The target is a DUF6894 domain-containing protein from Alphaproteobacteria, or possibly one domain of it: MNRFYFHIVDGQFVRDEEGQEFPGLEEAKAEAIAAARSIMREAIWAGRLPLNEGIQITDGNGTVLMTVPFRDAITIEE

The starting design is a minibinder of 79 residues: VKRFYFDIEAMLEEFRDEIAELSEEEMRELERLVENLRRLFEELNRNGKIENEPRADTIKLYYKRKIKRFLRRARAKRQ

Computed backbone of the complex, before any changes:
């Protein structure tokens, strides 16, 4: 189990101070996708879709492991 | 602005029953999460950025998810 940190990015940086433990990066990525979808679901109910935001995953040293843009967590069908 | 502060109270009321079951240690951890959210909003409001509602709303929703996960894990420990 390692602790991963999920920061909100949208041109500015909102730090995740608590983090959460997962077995590895694949599980942390799945959580970032689920979080993005959960946030967008509630935002859509309020009439918004924050596609320009993302979640940056770091380790405890602040090393950036990946960034998950909200738009990559969903598929927009026209 | 105080609209987002009222949203925090509504969010906590939504979880009233789950919060009532927390241990003293778990309650302190929840209070720390809520205080972090309040500090972020005070920082945004001080800089006039709270008027950027999409960012403030995203932060609120992200913390709501953190609180839900915390409560679910606390309940699982008692089972």
């Amino acid at each position: 189990m390692n602790r991963f940190y999920f920061h909100i990015v949208d041109g500015q940086f909102v730090r995740d101070e608590e983090g959460q433990e997962f077995p590895g990066l694949e599980e942390a990525k799945a959580e970032a996708i689920a979080a993005a979808r959960s946030i967008m679901r509630e935002a859509i109910w309020a009439g918004r879709l924050p596609l320009n935001e993302g979640i940056q995953i770091t380790d405890g040293n602040g090393t950036v492991l990946m960034t998950v843009p909200f738009r990559d967590a969903i598929t927009i069908e026209e | 602005v105080k609209r987002f502060y009222f949203d925090i109270e509504a969010m906590l009321e939504e979880f009233r029953d789950e919060i009532a079951e927390l241990s003293e240690e778990e309650m302190r951890e929840l209070e720390r999460l809520v205080e972090n959210l309040r500090r972020l909003f005070e920082e945004l409001n001080r800089n006039g950025k709270i008027e950027n509602e999409p960012r403030a709303d995203t932060i609120k929703l992200y913390y709501k998810r953190k609180i839900k996960r915390f409560l679910r894990r606390a309940r699982a420990k008692r089972q």

All structures and changes in binding described here come from a computational assessment of predicted interfaces, not from measurement.

The site combines a target helix, running through E31, A35, I39 and E42, with strand residues F6 and I8 and a largely polar loop that includes D10, V14 and the acidic run D16 to E18. The binder's third helix lays T58, I59, L61 and Y62 against the hydrophobic part of this surface, while its R55, D57, R65, K66 and R69 form salt bridges around the edge. Its second helix meets the target loop through L33, N36 and L40. Each candidate is made from the reference, meaning the best design so far, and is judged against it.

The first candidate combines Y62H and R65P in the third helix. Y62 rests on target F6 and I39, while R65 pairs with target E31 and lies over A34 and A35. The pair is computed to be unfavorable. No reliable binding arrangement emerges, so new contacts cannot be assigned. Proline may disrupt the helix and histidine may cover the hydrophobic surface poorly, but their effects cannot be separated.

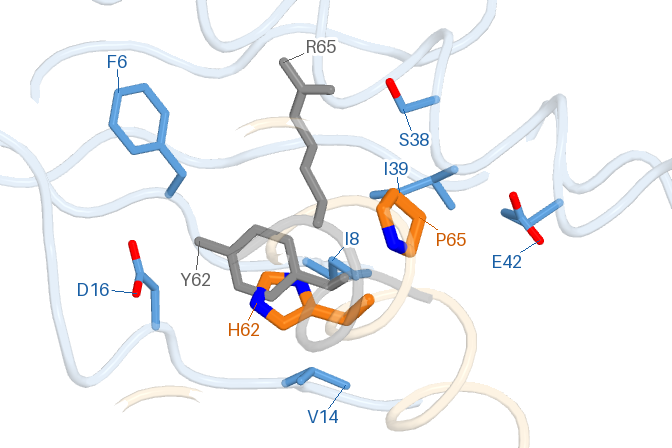
Y62H and R65P near target F6, I8, V14 and I39, with old side chains in gray, new ones in orange and target residues in blue. Throughout, dashed lines are the polar contacts of just the one model drawn; the text goes by what most predictions agree on, which may be fewer bonds.

N36R changes a second-helix asparagine that hydrogen bonds to target E18. The candidate ties with the reference in silico and is not retained. Arginine forms a salt bridge with target E17 and a hydrogen bond to the backbone of target R15, apparently exchanging one polar attachment for another of similar value.

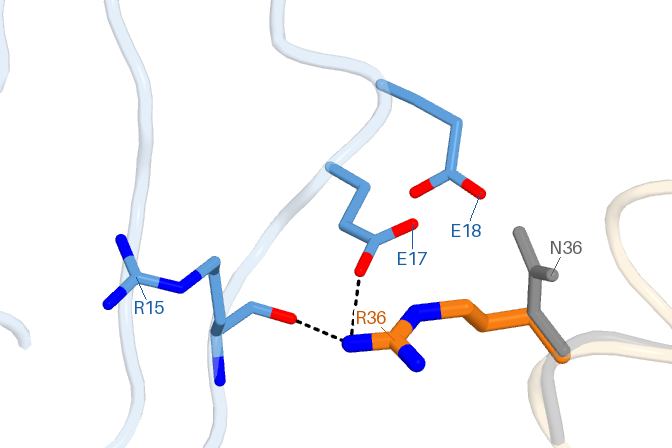
N36R beside target R15, E17 and E18.

N36H puts an imidazole ring at the same position, again replacing the amide that bonds to target E18. The change is computed to be neutral, and asparagine stays. Histidine keeps that hydrogen bond and leans on target E17, which also gains a salt bridge from binder R39. The position seems to accept quite different polar side chains.

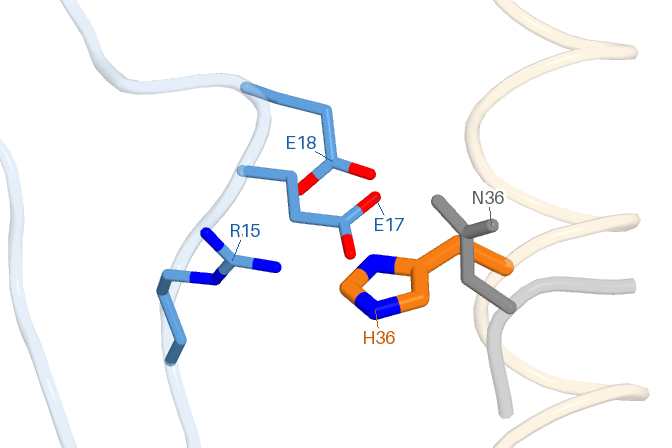
N36H beside target R15, E17 and E18.

P54S alters the beginning of the third helix, where proline only grazes target R48 and E53. This candidate outperforms the reference in silico by a wide margin and takes its place. Serine hydrogen bonds to target R48. Elsewhere, binder N36 and R39 engage target E17, although R39 also nears the like charge of target R15; binder L40 leaves target V14, and T58 loses its hydrogen bond to target E53. A small hydroxyl side chain may both suit the neighboring arginine and let the binder settle differently.

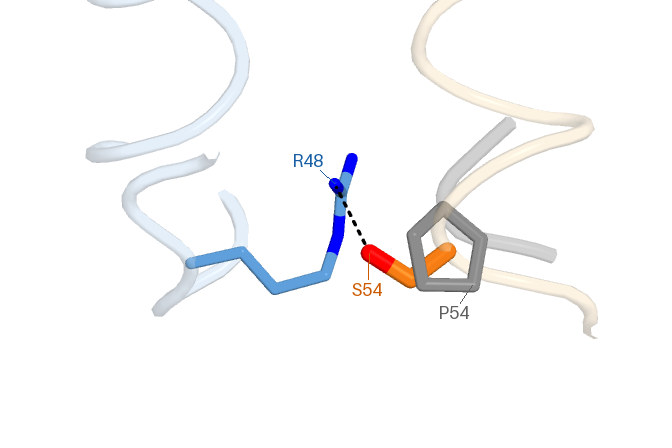
P54S next to target R48.

With S54 in place, E51L replaces a binder loop glutamate that makes glancing contact with target Q12. The result is inferior by the score. Leucine finds no lasting partner, and the salt bridge from binder E43 to target R15 disappears. A hydrophobic side chain probably offers little where it has no target surface to cover.

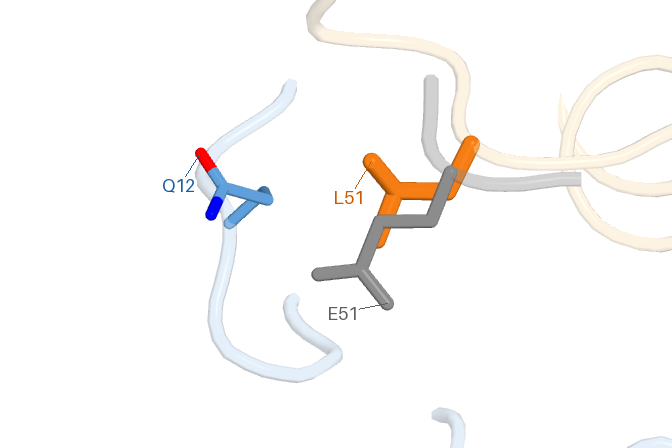
E51L near target Q12.

Y63W enlarges a third-helix aromatic residue that sits against target V14. It is predicted to destabilize the complex substantially. Despite its size, tryptophan hardly reaches that valine, and binder K64 loses its packing against target E42, although binder E51 now meets target Q12. The indole likely cannot fit the space in the way tyrosine does.

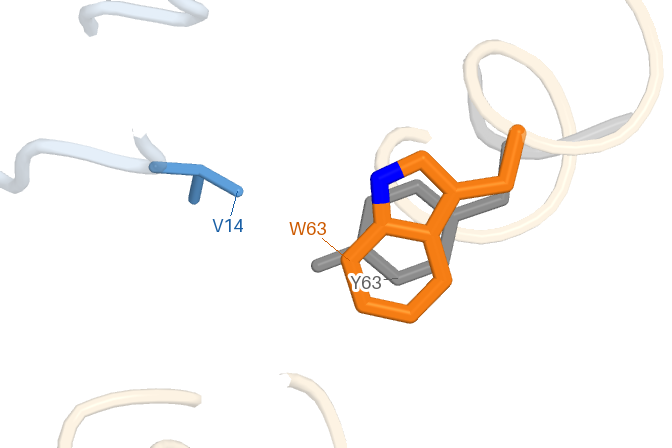
Y63W beside target V14.

In the second helix, E43W replaces the glutamate that pairs with target R15. The candidate underperforms badly in silico. Its placement on the target is too uncertain to describe contacts. Tryptophan cannot supply a countercharge to arginine, which is a plausible cause, though its bulk may also matter.

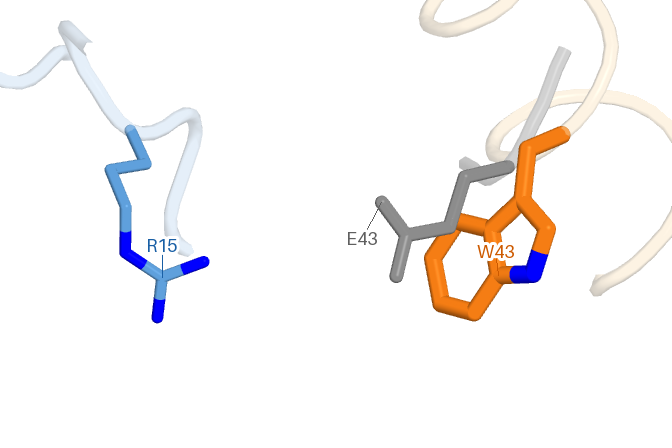
E43W with target R15.

E51G removes the loop side chain that brushes target Q12. This is computed to be strongly unfavorable. Glycine has no persistent target contact, and binder N36 and L40 both lose hold of target E17. New contacts from binder S54 to target E53, and from T58 to target I8 and I39, evidently do not compensate. A more flexible loop may position the flanking helices less well.

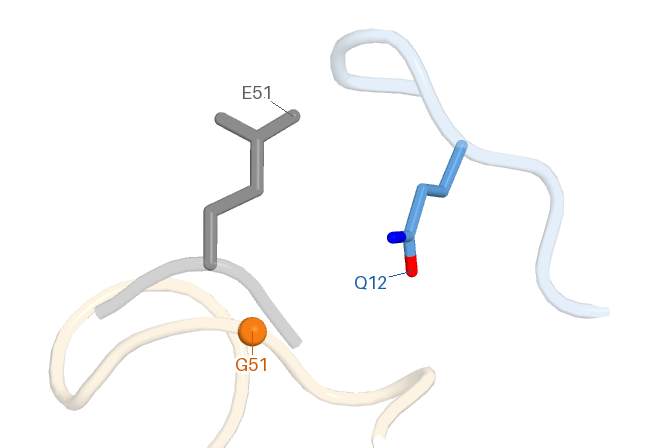
E51G near target Q12.

L61Y and R73S come together in the third helix. L61 lies on target I39, E42 and A43, while R73 only skims target Q20. The combination is superior by the score, and both substitutions enter the reference. Tyrosine contacts the same residues as leucine, and serine makes no sustained contact. The ring may cover the target helix more fully, but this candidate cannot assign the gain to either substitution.

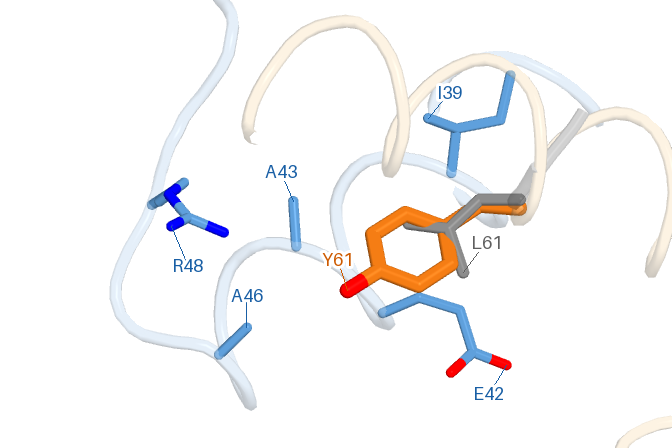
L61Y against target I39, E42, A43, A46 and R48.

L33T puts a shorter, polar residue in place of a second-helix leucine that rests against target E18. The candidate is far inferior by the score. Threonine does not maintain contact, and binder N36 loses its hydrogen bonds to target E17 and E18. Leucine probably braces this part of the helix against the acidic loop, supporting the polar contacts a turn away.

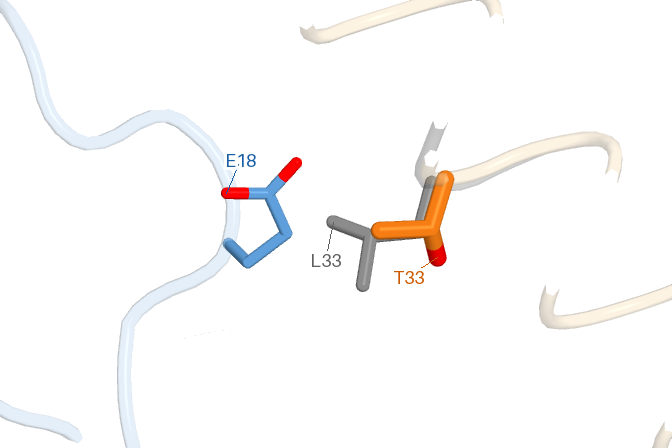
L33T near target E18.

S54E introduces a negative charge where serine, in the current reference, lightly touches target R48. It is predicted to destabilize the complex greatly. Glutamate forms no salt bridge and remains at the fringe of that arginine. Binder R55 gains packing on target Q12, but N36 and L40 disengage from target E17. Taken with the proline comparison, this suggests that a compact polar residue suits the position better than a nominally complementary charge.

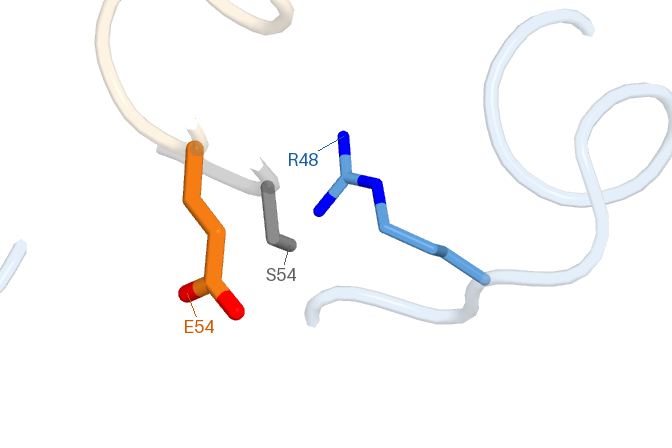
S54E next to target R48.

E51T shortens the loop glutamate, which now hydrogen bonds to target Q12. Predicted binding is essentially unchanged, and the reference stands. Threonine has no regular target partner, so that hydrogen bond appears dispensable. Since leucine and glycine also lack the contact yet fare worse, the polarity and conformation of the loop may matter more than reaching the target.

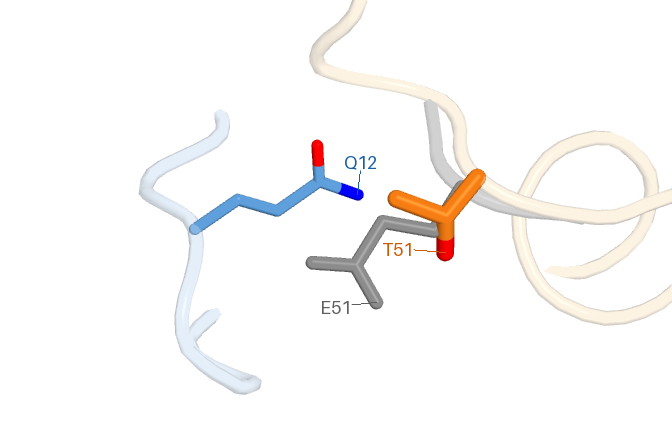
E51T near target Q12.

Y62L replaces a tyrosine that hydrogen bonds to the backbone of target F6 and nestles against target I8 and I39. The substitution is computed to be highly unfavorable. Of those partners, leucine retains only I8. Among other rearrangements, binder E43 loses its salt bridge to target R15 and approaches the like charge of target E17. Hydrophobicity alone seems insufficient here, since tyrosine both spans the nonpolar patch and reaches a backbone partner.

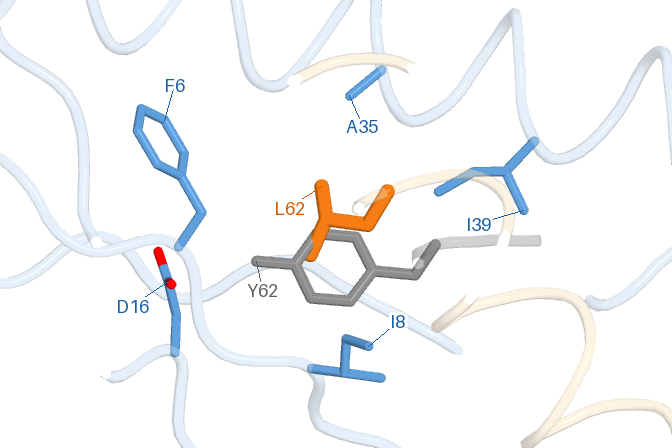
Y62L among target F6, I8, D16, A35 and I39.

I59E places a carboxylate where a third-helix isoleucine contacts target V14. The candidate underperforms in silico. Glutamate makes no stable contact and the binder shifts, with its E14 reaching target R41 and its E53 meeting target R48, while L33 and N36 release the acidic loop. The likely difficulty is the cost of burying a charge against valine.

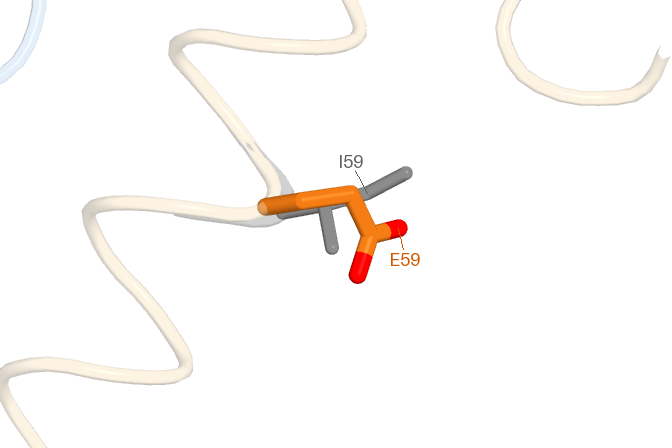
I59E with the old binder laid onto the new pose and no target residue near enough to draw.

L40Q and K49Q change a second-helix leucine lying against target E17 and a loop lysine that just reaches target Q12. Together they are level with the reference by the score, and neither is kept. Q40 preserves the packing and hydrogen bonds to target E18, while Q49 bonds to the backbone of target F13. Binder N36 loses its bonds to target E17 and E18, so gains and losses may cancel.

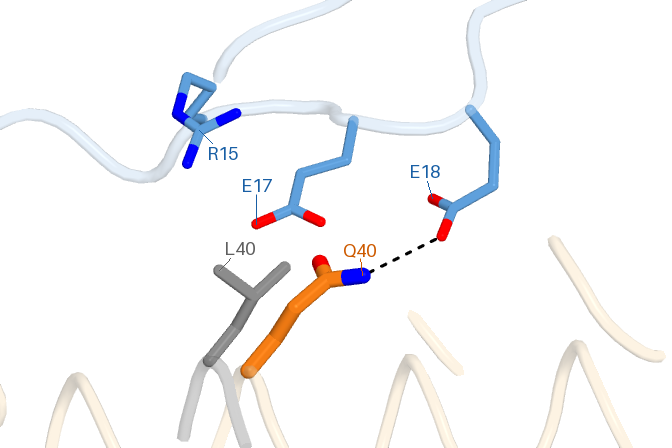
L40Q beside target R15, E17 and E18.

L40H and K49H replace the same residues, the leucine on target E17 and the lysine at the edge of target Q12. This pair is predicted to destabilize the complex. H40 contacts target V14 and the backbone of R15, while H49 has no consistent partner. Binder E43 loses its salt bridge to target R15, and N36 its bond to target E17. Those losses may outweigh added packing by binder R55 and T58, though neither histidine can be singled out.

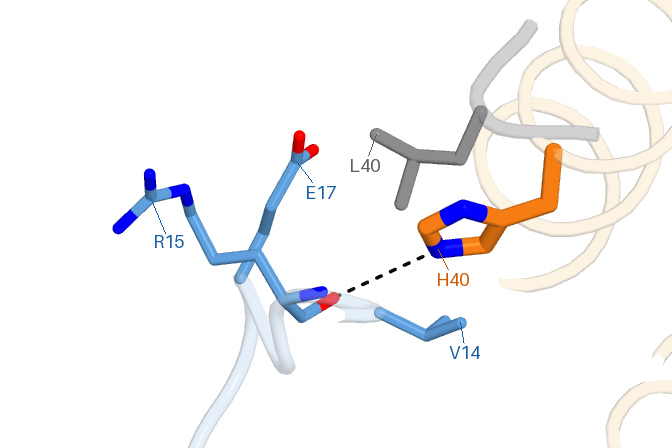
L40H beside target V14, R15 and E17.

Y61A trims away the ring that covers target I39, E42 and A43. The change is computed to be unfavorable. Alanine still touches target I39 and E42 but misses A43, and binder R65 comes away from target S38. This isolated substitution supports a role for bulk at position 61, although it does not show that tyrosine alone produced the earlier gain over leucine.

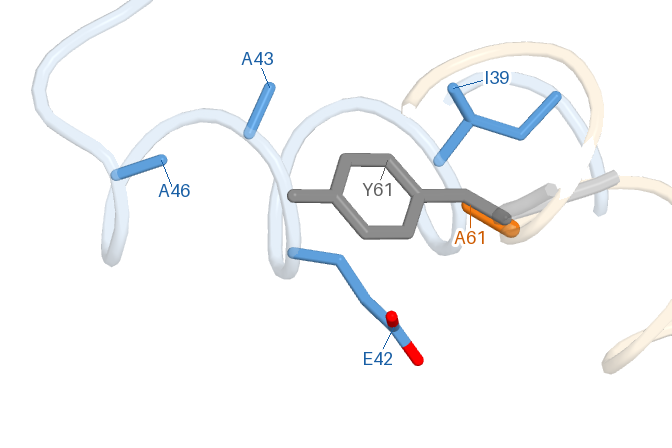
Y61A against target I39, E42, A43 and A46.

R65W replaces the third-helix arginine that forms a salt bridge with target E31 and stretches across A34, A35 and S38. It is predicted to stabilize the complex and is carried forward. Tryptophan lies against target F6, E31, A35 and S38 and hydrogen bonds to E31. Binder R69 switches its salt bridge from target E31 to D16, gains contact with G19 and loses a hydrogen bond to Q20. The indole probably helps by extending nonpolar coverage while still giving the glutamate a polar partner.

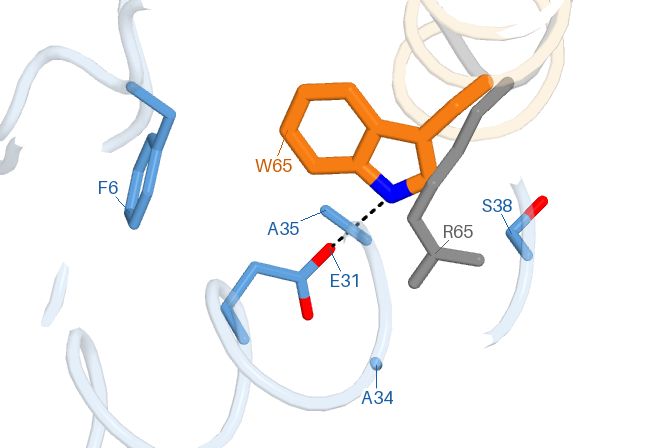
R65W among target F6, E31, A34, A35 and S38.

The best design overall carries P54S, L61Y, R65W and R73S. It far outperforms the starting design in silico, and its interface is predicted with confidence.

Its sequence is: VKRFYFDIEAMLEEFRDEIAELSEEEMRELERLVENLRRLFEELNRNGKIENESRADTIKYYYKWKIKRFLRSARAKRQ

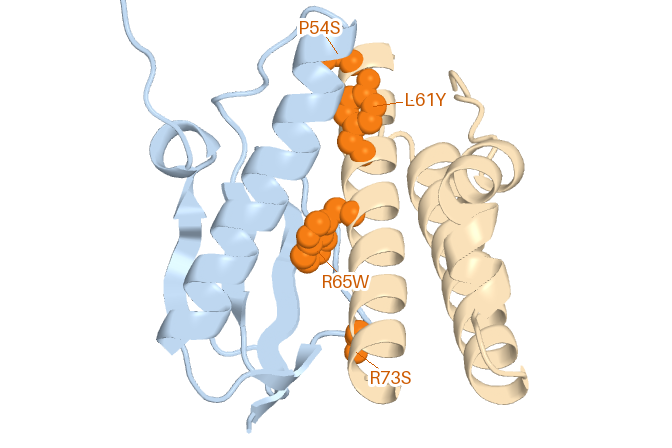
The whole final complex, with the target in pale blue, the binder in pale orange and side chains that differ from the start as orange spheres.

Against this target, the predictions favor a third helix with a hydrophobic, aromatic face. Y62 covers target I8, V14 and I39 while bonding to the backbone of F6, and binder I59 and Y63 also rest on target V14. A large side chain such as tyrosine at 61 covers the target helix, and tryptophan at 65 joins packing on target F6 to a hydrogen bond with E31. At the start of the binder helix, serine at 54 is preferred beside target R48.

Around that core, the favored design keeps L33 against target E18 and E43 paired with target R15. Binder R55, K64, K66 and R69 meet acidic target residues, while D57 pairs with target R48. There is room for variation at binder position 36, which accepts asparagine, histidine or arginine, at 51, which accepts glutamate or threonine, and at 40 and 49, which accept glutamines together.

The predictions argue against glutamate at 54 or 59, smaller replacements such as L33T, Y61A and Y62L, and leucine or glycine at 51. They also disfavor paired histidines at 40 and 49, and Y62H combined with R65P. Added bulk appears useful only where the target offers a matching surface, as tryptophan is favored at 65 but strongly disfavored at 43 and 63.